# A helical minibinder against the arginine repressor

A phenylalanine in a loop of the arginine repressor offers a broad aromatic face to a binding partner. Beside it run strands rich in valine, isoleucine and leucine, bordered by polar and acidic residues. A 79-residue minibinder covers this surface with three helices.

Target sequence: MNYKQRRQLIQQLVEENHIATQEELLELLKQHGVVATQATVSRDIHSLNIAKVSSSDGQSYYAQVAAAKEDDDRLYRAIANRVVSYTTVEFVNVVKTTPDSSYATILGGMFDELSMPEVVGTIAGNDTLLIISPDAQGAQKIGQLLADNQGH

Starting binder: GEDFASFLRAVVRISELVRGNPKKLRKYIRPLKRVLRYLKANDDPSNDRLIRRLRYLISILERILAEFDSDSSDDDDDD

Predicted structure:
Amino acid sequence: MNYKQRRQLIQQLVEENHIATQEELLELLKQHGVVATQATVSRDIHSLNIAKVSSSDGQSYYAQVAAAKEDDDRLYRAIANRVVSYTTVEFVNVVKTTPDSSYATILGGMFDELSMPEVVGTIAGNDTLLIISPDAQGAQKIGQLLADNQGH
Amino acid sequence: GEDFASFLRAVVRISELVRGNPKKLRKYIRPLKRVLRYLKANDDPSNDRLIRRLRYLISILERILAEFDSDSSDDDDDD
Repeated sequence: MNYKQRRQLIQQLVEENHIATQEELLELLKQHGVVATQATVSRDIHSLNIAKVSSSDGQSYYAQVAAAKEDDDRLYRAIANRVVSYTTVEFVNVVKTTPDSSYATILGGMFDELSMPEVVGTIAGNDTLLIISPDAQGAQKIGQLLADNQGH
Repeated sequence: GEDFASFLRAVVRISELVRGNPKKLRKYIRPLKRVLRYLKANDDPSNDRLIRRLRYLISILERILAEFDSDSSDDDDDD
């Protein structure tokens, strides 16, 4: 059993159900063929930024918190940890990433998800990502974003 | 997979950005060709997929430009 697959399932279950206790989450995991300890699930909940929230009716259930700001923070950390170098060619940034895990694809997805006006689209290879902007000014802004976060 | 779908979305978005604007289209094609030369000069076989995808994008934009020039409605320009 892969911990990444388990965490994806937990995220899905929390989105689709109002789960009030870790015991309920453990039972739902078991129904999907995943057996885990309470300690393991507690660490997963913490790692996924899942917390108990209250409805106006006073019911408590697990929900993922702060997703929008989390997306920006993920991008900045990815640039800091995974961008090796970049060069700006007019309206295109050519970005080299660390070679493992096809990270260029992952980074491209993060840029795409943010719907930035400076990003028209991305094209990924194995360790090279092209970030395409509407014009040179947009590409300079993306280059500055890369420079501000690279290697920090 | 999702990687290929992301590429196709980029092709569509770029094509729509330049639709009906031949000056902008030409301004896109030239730098993309420079990036292609850069990748070919600085790279080994690991970038073959990226190079093929960039060539495809360039070919699509060049076809749009050719159709626009040959069929251009710019005939309303005093000529």

All structures and binding effects here are computed, and none of these binders has been made or assayed. Each candidate is built from the running best and compared with it. The target residues discussed lie at position 87 or beyond, and lower numbers belong to the binder.

## Helix 1 and the surface around Val120

The first candidate combines L17I and R53P. The binder's Leu17 rests on the target's Val120 and Pro134, while Arg53, in helix 3, lies against Ile123 and hydrogen-bonds to the Ala124 backbone. The pair scores far below the starting design, and no reliable bound arrangement emerges. Proline probably disrupts helix 3, although the isoleucine may share the blame.

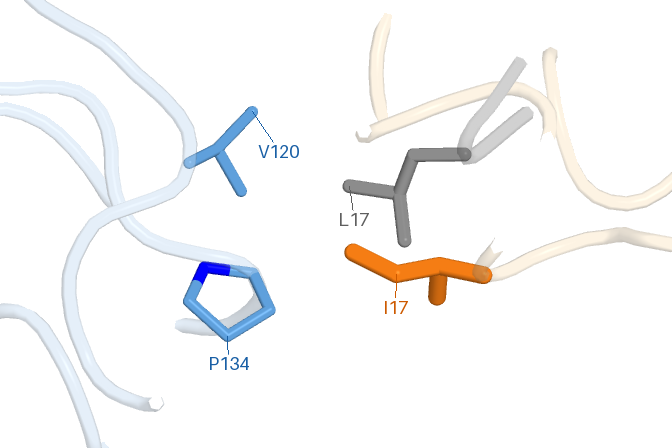
The L17I swap beside Val120 and Pro134, with the old side chain in gray, the new one in orange and target residues in blue. In every panel, a dashed line is a polar contact in that particular model; the text counts only contacts that most of the models share.

I14V shortens a helix 1 side chain that touches Val120 and Ile132. The swap is expected to enhance affinity and enters the running best. Valine keeps the Ile132 contact, and the smaller branch may let the helix settle more comfortably.

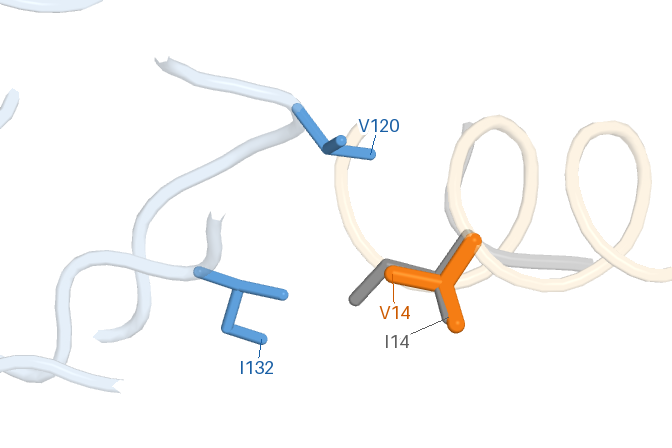
I14V with the target's Val120 and Ile132.

R13E reverses the charge of an arginine that leans on Val120 and hydrogen-bonds to its backbone. This candidate is a much poorer predicted binder. Glutamate still reaches Val120 but cannot donate the hydrogen bond, and its charge may be unwelcome near the target's Asp112.

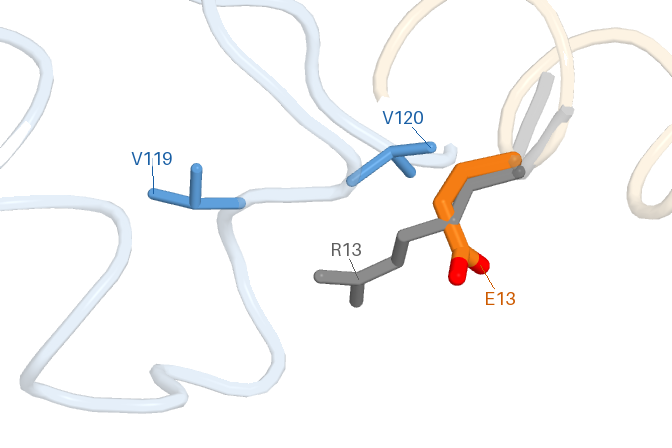
R13E with the target's Val119 and Val120.

## The Phe91 and Gly125 loops

Y28F and R49L come together next. Tyr28, in helix 2, contacts Phe91 and Pro134 and hydrogen-bonds to the Ser133 backbone; Arg49, in helix 3, bonds to the Gly125 backbone. The combination is expected to reduce affinity sharply. Phenylalanine lies against Phe91, Ile132 and Pro134, while leucine only grazes Gly125 and Asn126. Both hydrogen bonds disappear, but the loss cannot be assigned to either swap.

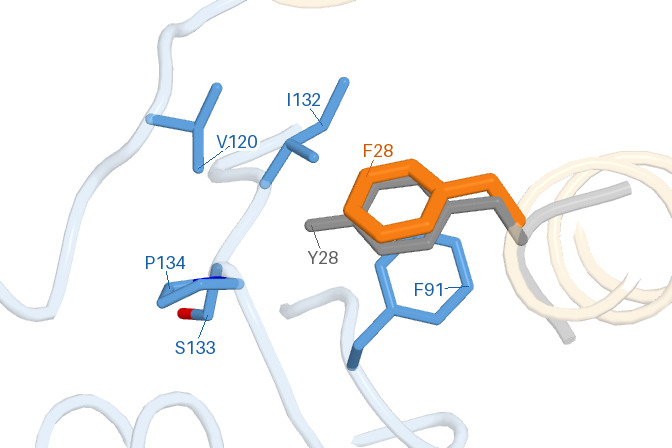
Y28F with the target's Phe91, Val120, Ile132, Ser133 and Pro134.

R34Q replaces a helix 2 arginine that touches Val89 and forms a salt bridge with Glu90. It scores above the running best and is carried forward. Glutamine retains Val89 and gives up the bridge, so the contacts do not explain the gain. Arg30 also pairs with Glu90, perhaps making Arg34's charge redundant.

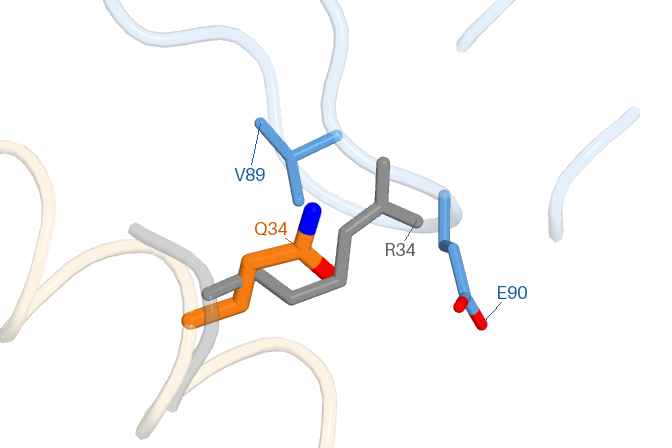
R34Q with the target's Val89 and Glu90.

In K27M with R49F, the outgoing lysine brushes Phe91, and the arginine lies against Gly125 and bonds to its backbone. The result is a far poorer predicted binder. Methionine remains marginal at Phe91 and phenylalanine only skims Ala124 and Asn126, though Ser6 gains a hydrogen bond to Thr122. A rigid ring may fit this polar loop badly, but neither swap is isolated.

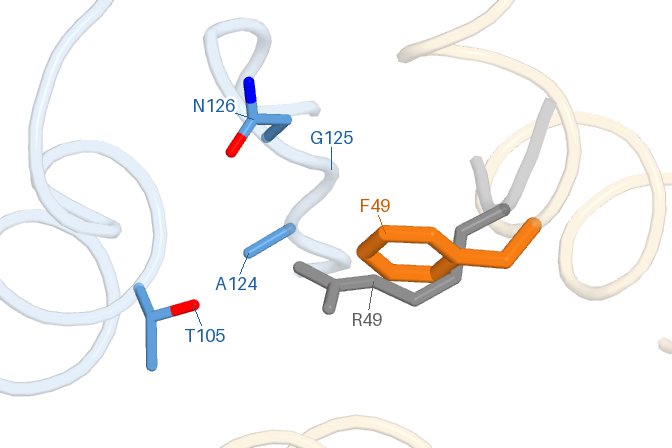
R49F with the target's Thr105, Ala124, Gly125 and Asn126.

## Along helices 1 and 2

D3E and S6G alter the start of helix 1, where Asp3 hydrogen-bonds to Thr105 and Ser6 to Asp112. Together they score below the running best. Glutamate touches Thr105 without the bond, glycine makes only faint contact with Thr122, and Ser46 comes to rest against Asn126. The lost hydrogen bonds and glycine's weak helix propensity are both plausible causes.

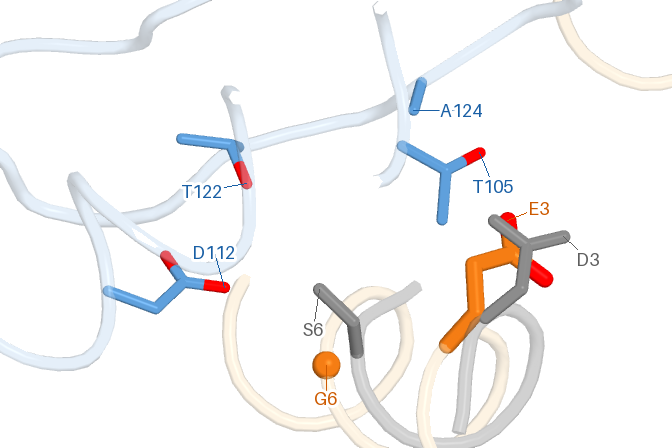
D3E and S6G with the target's Thr105, Asp112, Thr122 and Ala124.

L17Y and P31V change the leucine over Val120 and Pro134 and a helix 2 proline next to Glu90. The candidate is a better predicted binder, and both swaps join the running best. Tyrosine keeps the leucine's partners, while valine spans Val89, Glu90 and Phe91. Helix 1 sheds the Ser6–Asp112 bond and the Ala10–Gly121 and Arg13–Val120 contacts. Wider nonpolar coverage and a more regular helix 2 may outweigh those losses, though the credit cannot be divided.

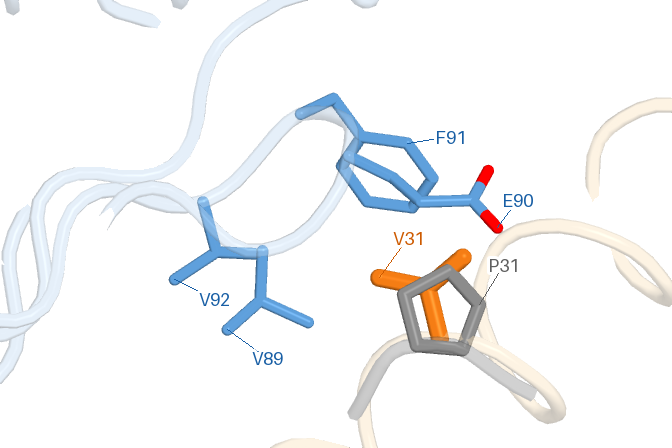
P31V with the target's Val89, Glu90, Phe91 and Val92.

Y28F returns with Y38L. Tyr28 now touches Phe91 and Ile132 and bonds to the backbone of Ser133 and Pro134; Tyr38, further along helix 2, touches Thr87 and Val94 and bonds to Thr87. Predicted affinity is essentially unchanged, and neither swap is kept. Phenylalanine retains only Phe91, and leucine lightly brushes Val89 and Val94. Both hydroxyl groups appear dispensable in this setting.

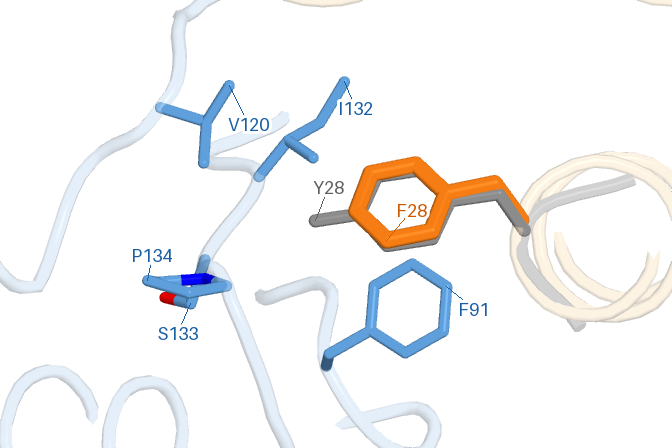
Y28F with the target's Phe91, Val120, Ile132, Ser133 and Pro134.

## The polar rim and the aromatic patch

D3S and S46R replace Asp3, hydrogen-bonded to Thr105, and Ser46, which bonds to Asp127 from the start of helix 3. This pair scores level with the running best and is set aside. Serine sits loosely near Thr105 and Ala124, while arginine forms a salt bridge with Asp127. The swaps could offset each other, or each could matter little.

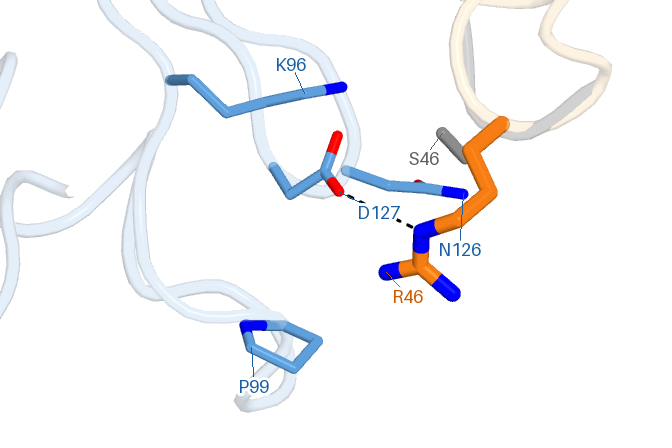
S46R with the target's Lys96, Pro99, Asn126 and Asp127.

R49L is next paired with S72G. Arg49 touches Gly125 and bonds to its backbone and to Asn126, whereas Ser72, in the binder's tail, has no lasting target contact. The candidate is a comparable predicted binder and is not adopted. Leucine preserves the Gly125 contact without the hydrogen bonds, and glycine remains unengaged. Water may compete for these polar partners, limiting what the bonds are worth.

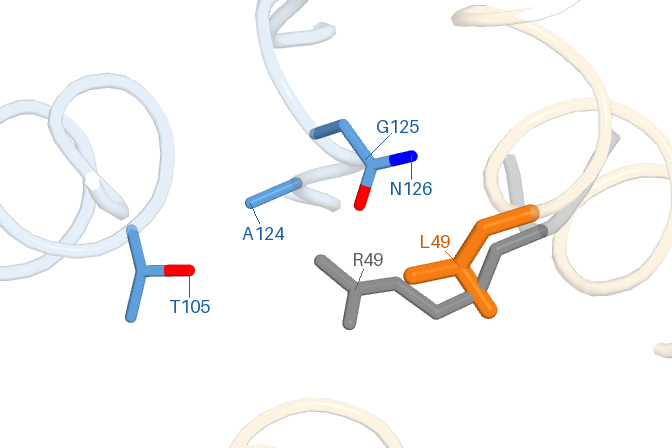
R49L with the target's Thr105, Ala124, Gly125 and Asn126.

Y28L removes the ring that lies against Phe91 and Ile132, along with its bonds to the Ser133 and Pro134 backbone. A large reduction in affinity is expected. Leucine touches only Phe91, and Tyr17 picks up a bond to the Pro134 backbone. Phenylalanine was tolerated alongside Y38L with the same sole partner, so the flat aromatic shape probably matters more than the hydroxyl.

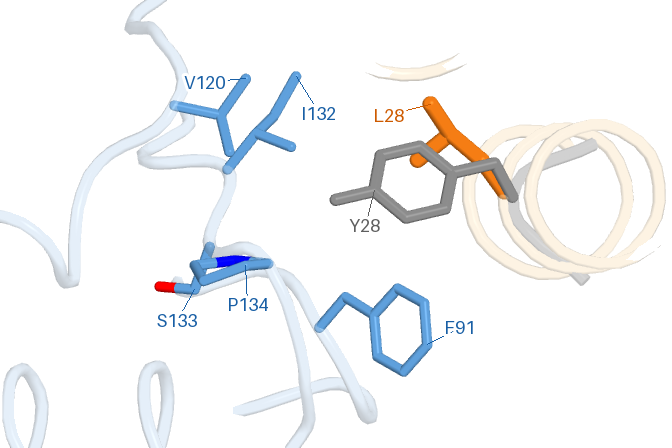
Y28L with the target's Phe91, Val120, Ile132, Ser133 and Pro134.

V31F and L54E act on Val31, which spans Val89, Glu90 and Phe91, and on Leu54, which meets Leu130 from helix 3. The candidate scores far below the running best. Phenylalanine loses Val89, the Arg30–Glu90 salt bridge breaks, and glutamate sits against Leu130. Crowding by the ring, a charge on a nonpolar surface, or both could be responsible.

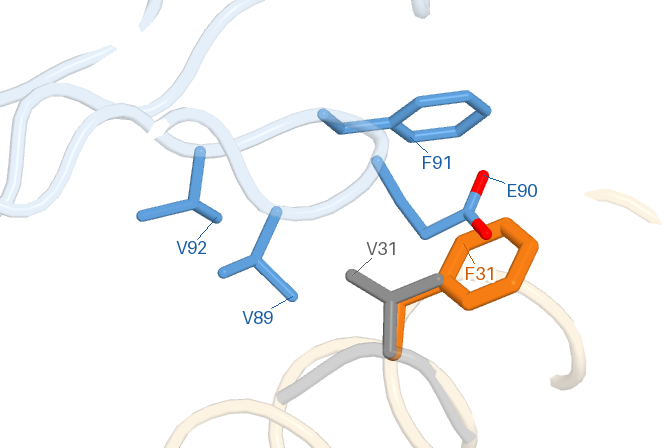
V31F with the target's Val89, Glu90, Phe91 and Val92.

R49L alone again replaces the arginine bonded to Gly125 and Asn126. Expected affinity holds steady, and the running best stays as it is. Leucine keeps only the Gly125 contact, suggesting that the hydrogen bonds add little here. The earlier steep loss with Y28F may therefore reflect that combination or its older background.

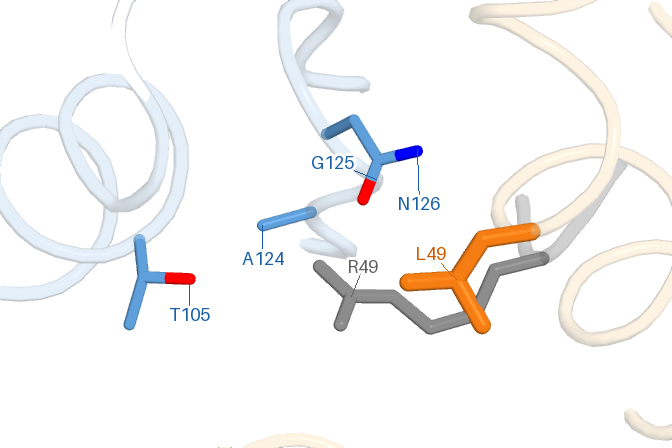
R49L with the target's Thr105, Ala124, Gly125 and Asn126.

Y28V with Y38F changes both the tyrosine at Phe91, Ile132 and the Ser133–Pro134 backbone and the one at Thr87 and Val94. This is a poorer predicted binder. Valine reaches only Phe91 and phenylalanine only Val94, while Tyr17 again bonds to the Pro134 backbone. The result fits a preference for a ring at position 28, though Y38F may contribute.

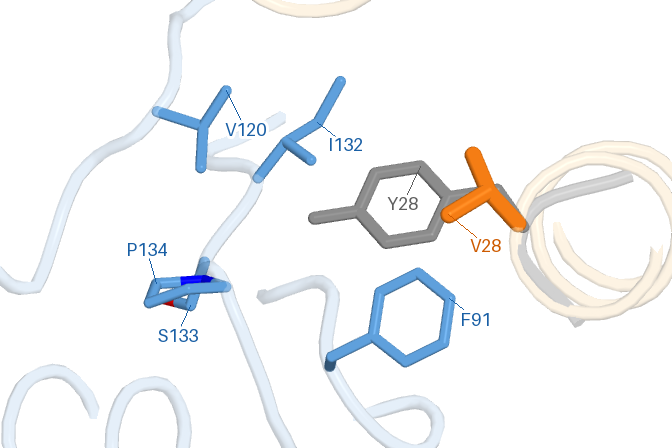
Y28V with the target's Phe91, Val120, Ile132, Ser133 and Pro134.

## The region around Leu130, Asp127 and Lys96

L50Y enlarges a helix 3 leucine nestled among Ile123, Thr128 and Leu130. It is expected to reduce affinity greatly. Tyrosine touches Gly125 and Thr128, leaving both nonpolar partners. Nearby, Leu39 meets Leu130, Asp43 takes over the Lys96 salt bridge from Asp44, and both Asp44 and Ser46 disengage from Asp127. The ring seems too large for the leucine's niche and probably displaces its neighbors.

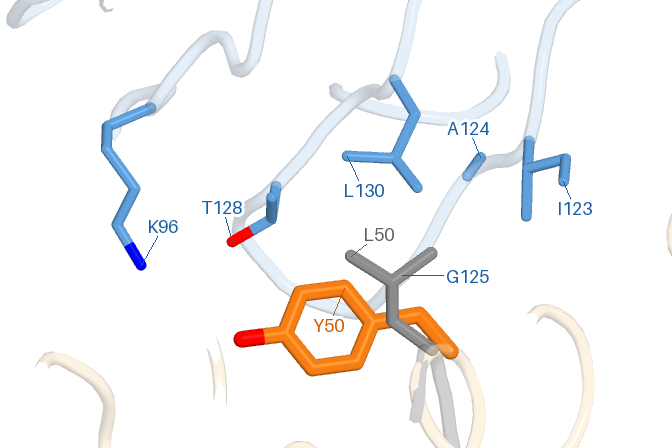
L50Y with the target's Lys96, Ile123, Ala124, Gly125, Thr128 and Leu130.

S46R on its own replaces the serine bonded to Asp127. It scores about the same as the running best and is not retained. Arginine forms a salt bridge with Asp127, touches Pro99 and bonds to its backbone. The cost of ordering a long, flexible side chain may cancel these gains.

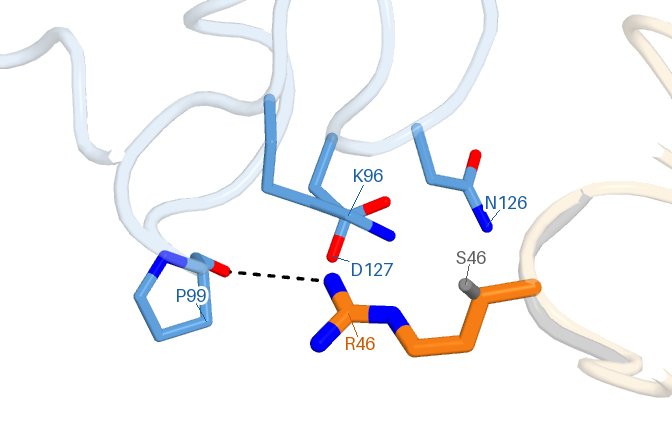
S46R with the target's Lys96, Pro99, Asn126 and Asp127.

N42E puts a charge on a helix 2 position with no persistent target contact. Predicted affinity shows no clear change, and the swap is left out. Glutamate pairs with Lys96, as does Asn47 through a hydrogen bond, but the Asp44–Lys96 bridge and Ser46–Asp127 bond vanish. The polar contacts appear merely to be exchanged.

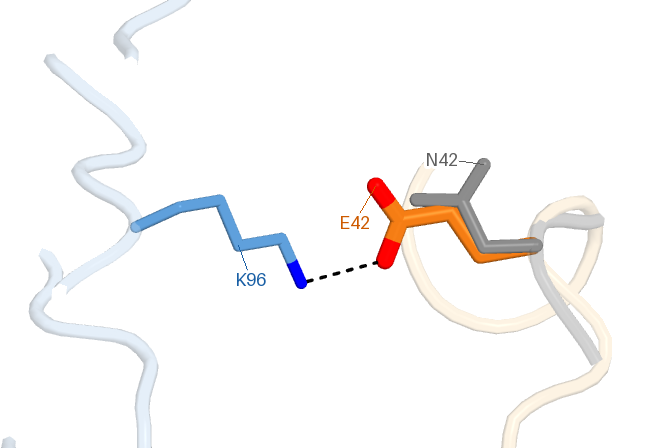
N42E with the target's Lys96.

## What the target asks of a binder

The best design overall carries I14V, L17Y, P31V and R34Q. It is a far better predicted binder than the starting design, and its interface is modelled with confidence.

Final binder: GEDFASFLRAVVRVSEYVRGNPKKLRKYIRVLKQVLRYLKANDDPSNDRLIRRLRYLISILERILAEFDSDSSDDDDDD

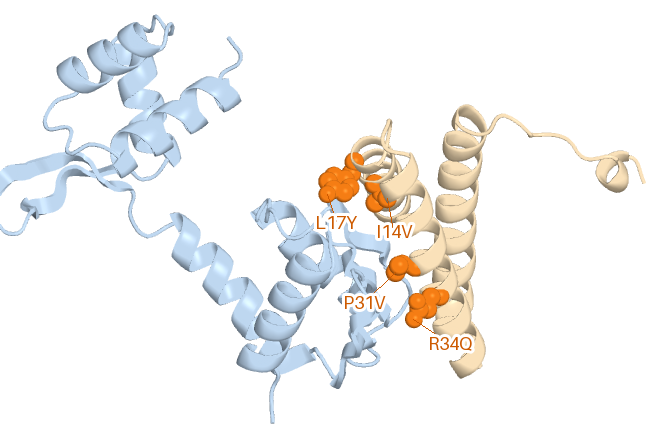
The final complex, with the target in pale blue, the binder in pale orange and side chains that differ from the start as orange spheres.

The predictions favor a closely fitted nonpolar center. Binder position 28 wants an aromatic ring against the target's Phe91, and position 50 a leucine-sized side chain among Ile123, Thr128 and Leu130. Valine suits position 14 over Ile132. Tyr17, over Val120 and Pro134, and Val31, beside Phe91, are favored as a pair. Phe7, Val35 and Leu54 complete this surface, though their individual contributions are untested.

At the rim, the predictions favor neutral glutamine at position 34 and arginine over glutamate at position 13, where it pairs with Asp112 in the final model. Position 49 accepts arginine or leucine in the final design, and new salt bridges to Asp127 or Lys96 bring no evident benefit.

The clearest things to avoid are an aliphatic residue at 28, a bulky ring at 50 and an acid at 13. Proline at 53, glycine at 6, glutamate at 54 and phenylalanine at 31 or 49 also merit caution, although each appears only alongside another swap.